# A nanobody against the sHSP domain of an Arabidopsis heat shock protein

The target is the sHSP domain of the mitochondrial 26.5 kDa heat shock protein from Arabidopsis thaliana.

Target sequence: IFDNFNVNPFQLMGQVKEQDDCYKLRYEVPGLTKEDVKITVNDGILTIKGDHKAEEEKGSPEEDEYWSSKSYGYYNTSLSLPDDAKVEDIKAELKNGVLNLVIPRTEKPKKNVQEISVE

Starting nanobody, numbered sequentially rather than by an antibody scheme: EVQLVESGGGLVKPGGSLRLSCAASGFTISKYRMAWFRQAPGKEREFVSAILRRGGTVYADSVKGRFTISRDNAKNSLYLQMNSLRAEDTAVYYCAATDRDLVLLDDENSYDYWGQGTLVTVSS

Predicted complex (target, then binder):
């Protein structure tokens, strides 16, 4: 007999790729739809929350090998954003159980140069 | 040499409070992201709370509202105030730090420096 239930938070296993103009993040979130996921940014912290309930049932109650399981998938993970992240331009897509985020980068300030007018 | 040393653990009854301390040496904690993790017997280490270089904080849902992370830059120390303790809070608590720019705050692999841990037991 196999029972699978999970009431503990799942840790998201993220993959991070740094590119010249962006950061790319990839999370595997099986069973979640975009309605199950909330992504917010506050004070340089990007938070991904997901809430998913899965039920599995094999056989029927009248059978000798009937079993059922319920699992509760809960994702709550936070990411500290780099100083050069363009927060307002972050894009997120969830497709086929994979959450992809693209975090565009700003150009670093090089120096504050004040131009003085010449007459 | 970078070192993190936790203290303040002990035995407390449910509903009680404890304050954990983590003394840092070999680096300035205000330049680092700092975190608390915990590991209950027979379980994997799990995230408790983090504090960013600029003071922003994050909490695991299981401790939000009961635990408060803070730091004292003059003492180069990190703290965890734990209120309304429950039996499920029983664990070894670890202080962790990283200076990386892109950090998965709740992933233990994001942190480069770790203390040895302090035991908190919540029992009647």
């Amino acid at each position: 007999i196999f029972d699978n239930f999970n009431v503990n938070p799942f840790q998201l296993m993220g993959q991070v790729k740094e590119q010249d103009d962006c950061y790319k993040l990839r999370y595997e979130v099986p069973g979640l739809t975009k309605e199950d996921v909330k992504i917010t940014v506050n004070d340089g912290i990007l938070t991904i929350k997901g809430d998913h309930k899965a039920e599995e049932e094999k056989g029927s109650p009248e059978e000798d090998e009937y079993w059922s399981s319920k699992s509760y998938g809960y994702y709550n993970t936070s990411l500290s954003l780099p100083d050069d992240a363009k927060v307002e331009d972050i894009k997120a897509e969830l497709k086929n159980g994979v959450l992809n985020l693209v975090i565009p980068r700003t150009e670093k300030p090089k120096k504050n140069v004040q131009e003085i007018s010449v007459e | 040499e970078v070192q993190l040393v936790e203290s303040g653990g002990g035995l407390v009854k449910p509903g009680g409070s404890l304050r954990l301390s983590c003394a840092a040496s070999g680096f300035t904690i205000s330049k680092y992201r700092m975190a608390w993790f915990r590991q209950a017997p027979g379980k994997e280490r799990e995230f408790v709370s983090a504090i960013l270089r600029r003071g922003g904080t994050v909490y695991a849902d299981s401790v939000k509202g009961r635990f408060t992370i803070s730091r004292d830059n003059a003492k180069n120390s990190l703290y965890l105030q734990m209120n309304s303790l429950r039996a499920e809070d029983t664990a070894v608590y670890y202080c962790a730090a990283t200076d990386r720019d892109l950090v998965l705050l709740d992933d233990e692999n994001s942190y480069d420096y770790w203390g040895q841990g302090t035991l908190v037991t919540v029992s009647s």

All structures and substitution effects here come from computational prediction, not measurement.

## The CDR loops

Q: What happens when the binder changes V to L at position 58 in CDR2, with D to A at position 101 and L to P at position 104 in CDR3?

A: Predicted affinity increases greatly, and this mutant becomes the reference, the design that subsequent mutants build on. The starting nanobody has no reliably modelled placement, so there are no old contacts to compare. Now L58 rests against target S78, A101 against P82 and P104 against L79. Nonpolar packing and the removal of a charge may help, but no single substitution can be credited.

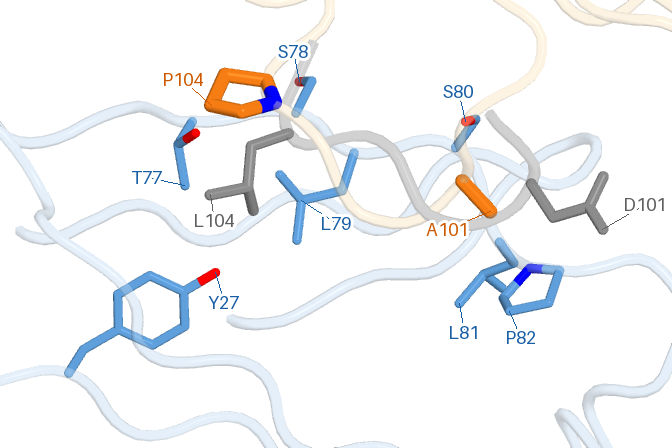
L to P at position 104 and D to A at position 101 near target L79 and P82, with old side chains gray, new ones orange and target residues blue. Throughout, dashed lines are the polar contacts of just the one model drawn; the description keeps to bonds found in a majority of the models.

Q: How does R to Y at position 53 in CDR2 fare alongside D to Q at position 106 in CDR3?

A: The mutant ranks better, and both substitutions carry forward. Y53 replaces a salt bridge to target D83 with a hydrogen bond and packing, while binder R54 takes up the charge pairing. D106 only grazed target N76, whereas Q106 lies against T77 and S78 and hydrogen-bonds to the S78 backbone. Either substitution could account for the gain.

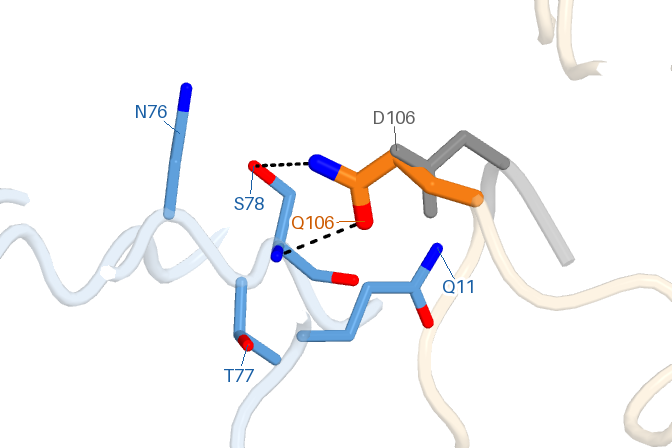
D to Q at position 106, with target N76, T77 and S78.

Q: What does reversing a CDR3 charge, D to R at position 107, do?

A: Predicted affinity holds about steady, and the reference stays. Arginine packs against target Q11, which aspartate hardly reached. Binder D61 also meets target F5 and the like-charged D3, so added packing and repulsion may offset each other.

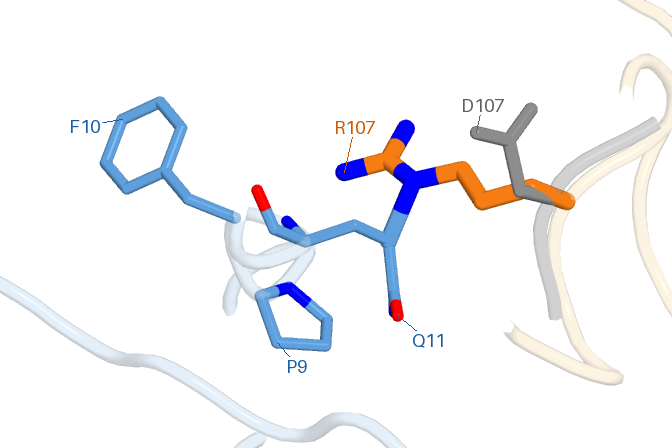
D to R at position 107, with target P9, F10 and Q11.

Q: What follows from R to N at position 33 in CDR1?

A: This is a slightly better predicted binder and becomes the reference. Asparagine keeps the hydrogen bond to target S80 without arginine's packing there, and binder Y53 stops packing against target D83. A compact, neutral side chain may be easier to accommodate, though the contacts alone do not explain the gain.

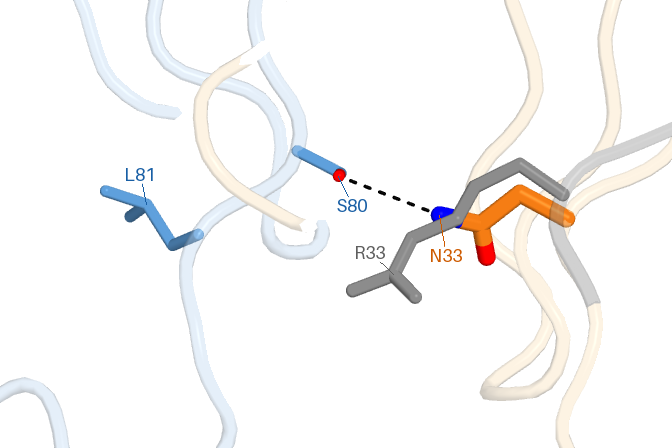
R to N at position 33, with target S80 and L81.

## Around the target's S78 to S80 strand

Q: How does the binder respond to Y to N at position 53, together with L to W at position 102 and P to W at position 104 in CDR3?

A: It ranks far worse than the reference. N53 loses the hydrogen bond to target D83. W102 retains leucine's contacts with target V16, Y23, L25, L81 and P82 and adds I103, while W104 adds Y27. However, binder N33 loses its bond to target S80, and binder L105 and Q106 each lose a contact with target S78. The large rings may displace their neighbours, although their effect cannot be separated from that of N53.

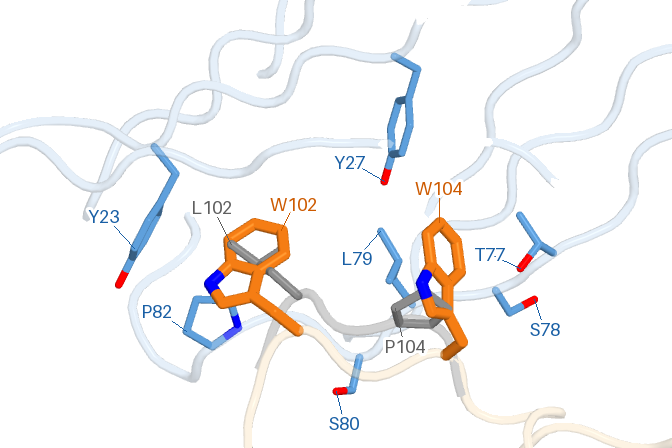
L to W at position 102 and P to W at position 104, with target Y23, Y27, L79 and P82.

Q: What about Y to H at position 53 with L to I at position 102?

A: Predicted affinity decreases. H53 still hydrogen-bonds to target D83, and I102 keeps the backbone pairing with S80 but loses contact with L81. Binder P104 also leaves target T77, and Q106 gives up one bond to S78. Isoleucine branches nearer the backbone and may fit this hydrophobic patch less well, but histidine could also contribute.

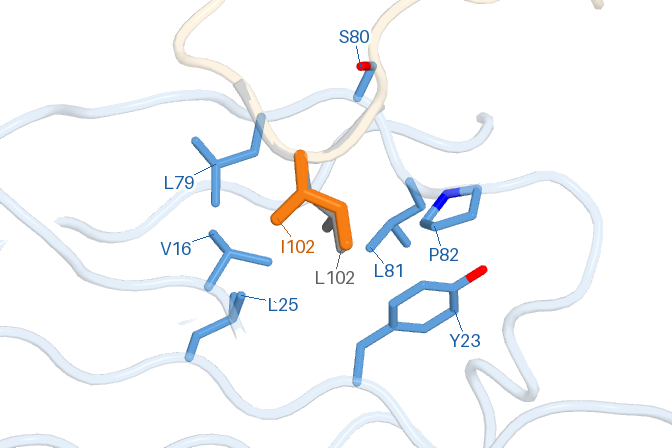
L to I at position 102, with target V16, Y23, L25 and L81.

Q: What is the effect of combining L to F at position 52 in CDR2 with V to F at position 103 and Q to H at position 106 in CDR3?

A: The combination is predicted to destabilize the complex greatly. F52 meets the same target residues as leucine, G44, I45 and S80, and F103 remains as peripheral as valine. H106 exchanges hydrogen bonds to target S78 for packing against F10 and T77. Binder L102 and L105 lose packing with target L81 and S78, respectively, suggesting that added bulk somewhere disturbs the seating of CDR3.

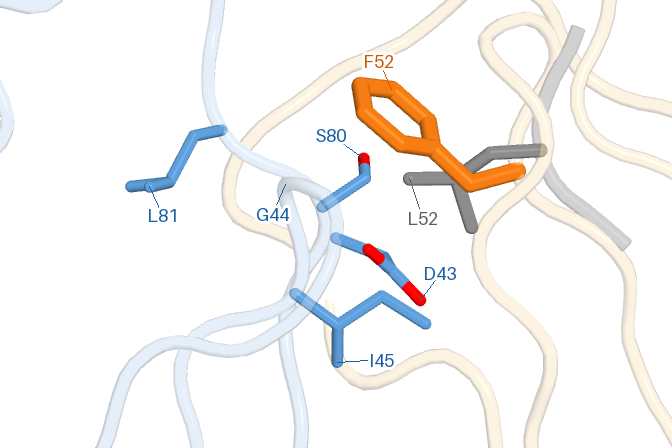
L to F at position 52, with target G44, I45 and S80.

Q: Where does L to S at position 105 in CDR3 leave the design?

A: It is a poorer predicted binder. Leucine packs against target I45, S78 and L79 while pairing its backbone with S78. Serine keeps that pairing and adds a hydrogen bond, but loses the packing. The salt bridge from binder R54 to target D83 also disappears, although Y53 gains backbone contacts there. New polar bonds apparently cannot replace leucine's nonpolar coverage.

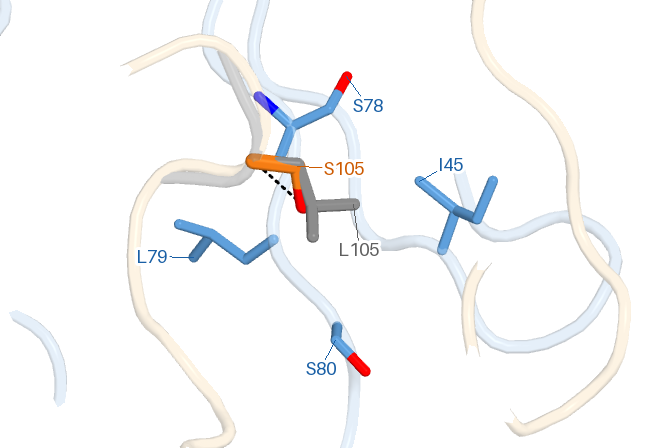
L to S at position 105, with target I45, S78 and L79.

Q: How does N to S at position 33 compare with the reference?

A: The two rank about equally, so N33 stays. The shorter serine only brushes target S80 and loses the hydrogen bond, which suggests that this bond contributes little.

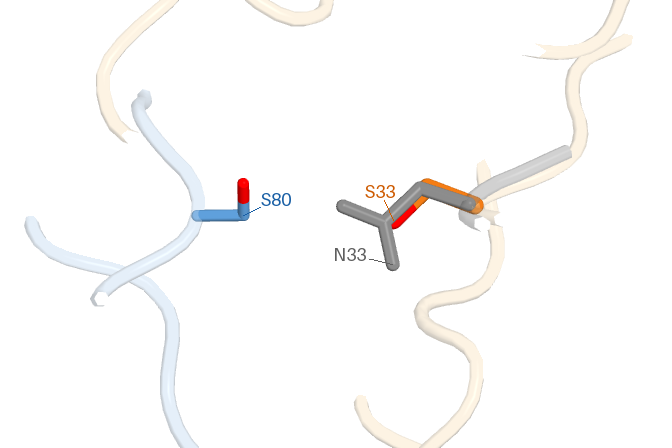
N to S at position 33, with target S80.

Q: What results from Y to R at position 53, L to F at position 102 and P to F at position 104?

A: Predicted affinity falls steeply. R53 forms a salt bridge with target D83, and F104 trades T77 for G14, V16 and Y27. F102 adds contact with target L79 but loses its backbone pairing with S80, which now pairs with binder V103. Binder L105 and Q106 also lose contacts with target S78. The rings may shift the loop along the strand, though no substitution is tested alone.

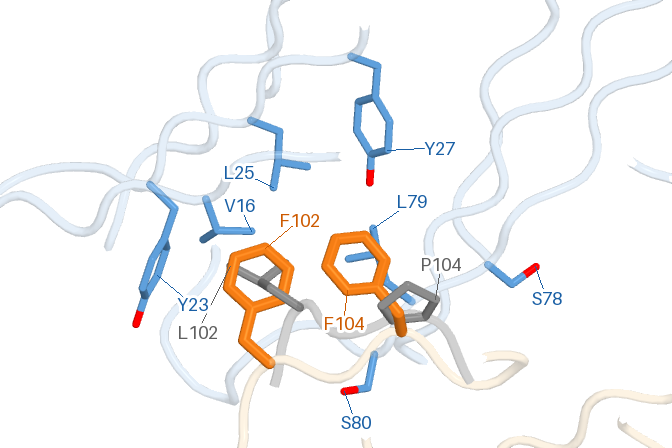
L to F at position 102 and P to F at position 104, with target V16, Y27, L79 and S80.

Q: What if the binder takes N to K at position 33, V to Y at position 103 and P to Q at position 104?

A: The result is a far poorer predicted binder. K33 loses the bond to target S80 and finds no lasting partner. Q104 keeps proline's packing partners and hydrogen-bonds to target Q11. Backbone pairing with target S80 again passes from binder position 102 to 103, and binder L52 loses target G44 and S80. The altered pairing is a plausible cost, but its cause is unresolved.

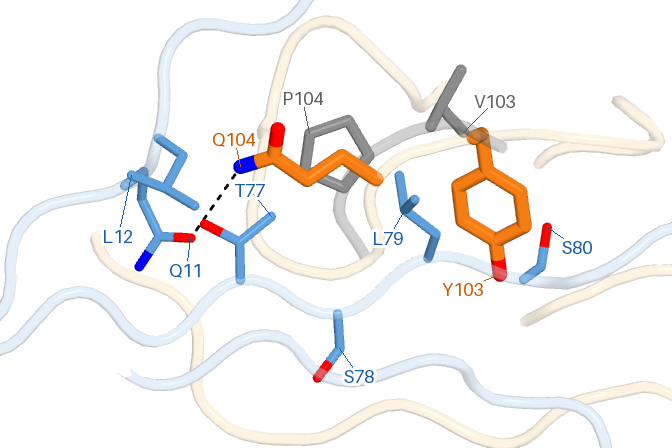
P to Q at position 104 and V to Y at position 103, with target Q11, T77, L79 and S80.

## CDR3 beside target T77 and P82

Q: What does restoring a starting residue, Q to D at position 106, do?

A: Predicted affinity is essentially unchanged, and the reference keeps Q106. Aspartate gives up the hydrogen bonds and packing with target S78 and merely skims N76. Those contacts seem dispensable, which points to Y53 as the likelier source of the earlier paired gain.

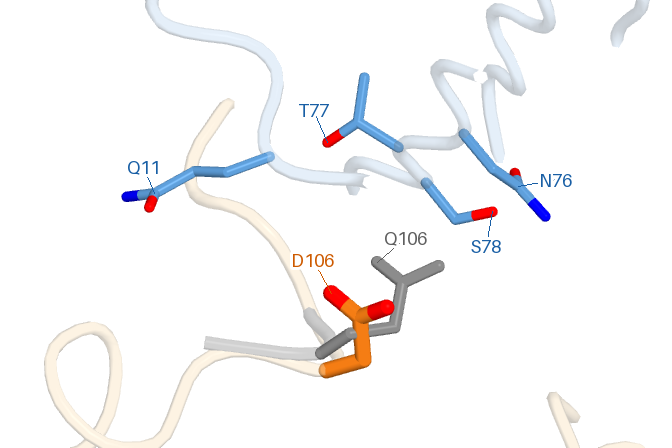
Q to D at position 106, with target N76, T77 and S78.

Q: How does P to T at position 104 fare?

A: It ranks about level with the reference and is not carried forward. Threonine keeps contact with target T77 and exchanges L79 for Q11, so the proline ring appears unnecessary. Binder L102 loses target L81 here too, so that loss alone is unlikely to explain the earlier declines.

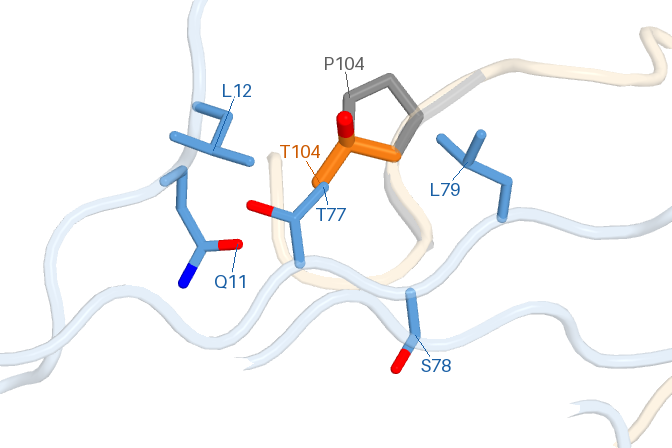
P to T at position 104, with target Q11, T77 and L79.

Q: What comes of A to S at position 101?

A: The predicted stability of the complex hardly moves, and A101 stays. Both small residues sit against target P82, so a hydroxyl seems tolerated. New packing between binder Q106 and target F10 and Q11 brings no evident benefit.

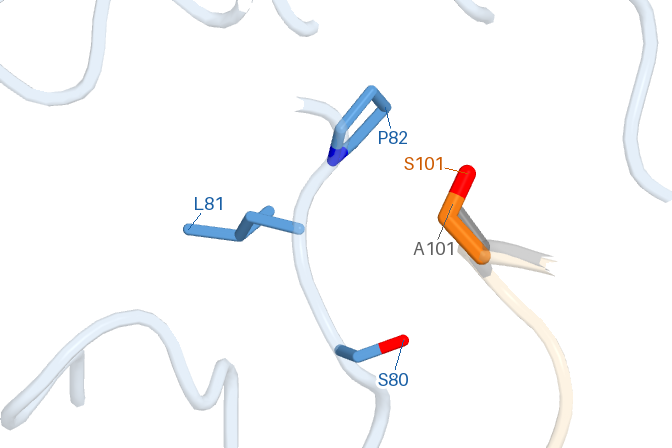
A to S at position 101, with target S80, L81 and P82.

## The whole interface

The best design carries N33, Y53, L58, A101, P104 and Q106 as its substitutions. It ranks far better than the start, and its interface is predicted with confidence.

Final sequence: EVQLVESGGGLVKPGGSLRLSCAASGFTISKYNMAWFRQAPGKEREFVSAILYRGGTLYADSVKGRFTISRDNAKNSLYLQMNSLRAEDTAVYYCAATDRALVPLQDENSYDYWGQGTLVTVSS

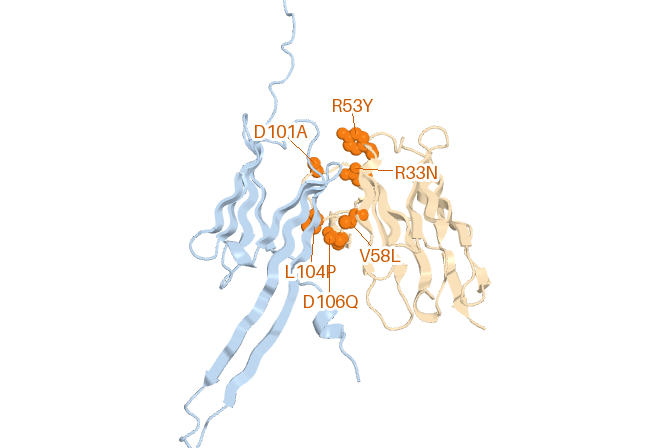
The final complex, with the target pale blue, the binder pale orange and side chains that differ from the start as orange spheres.

The predictions favor a CDR3 that pairs its backbone with the target strand, L102 with S80 and L105 with S78. These leucines also cover nonpolar target surface: V16, Y23, L25, L81 and P82 for L102, and I45 and L79 for L105. The evidence is most direct for L105, since L102 is only changed in combinations.

In CDR2, the favored arrangement places L52 against target G44, I45 and S80, L58 against S78, and Y53 and the positively charged R54 beside D83. Compact side chains suit the nearby binder positions: N or S at 33, A or S at 101, and P or T at 104. Position 106 accepts Q or D, and 107 accepts D or R.

The predictions disfavor serine at 105 and combinations that put aromatic bulk at 52 or 102 to 104, including those that move the backbone pairing with target S80. Preserving the loop's fit along the strand appears to matter more than reaching additional target residues.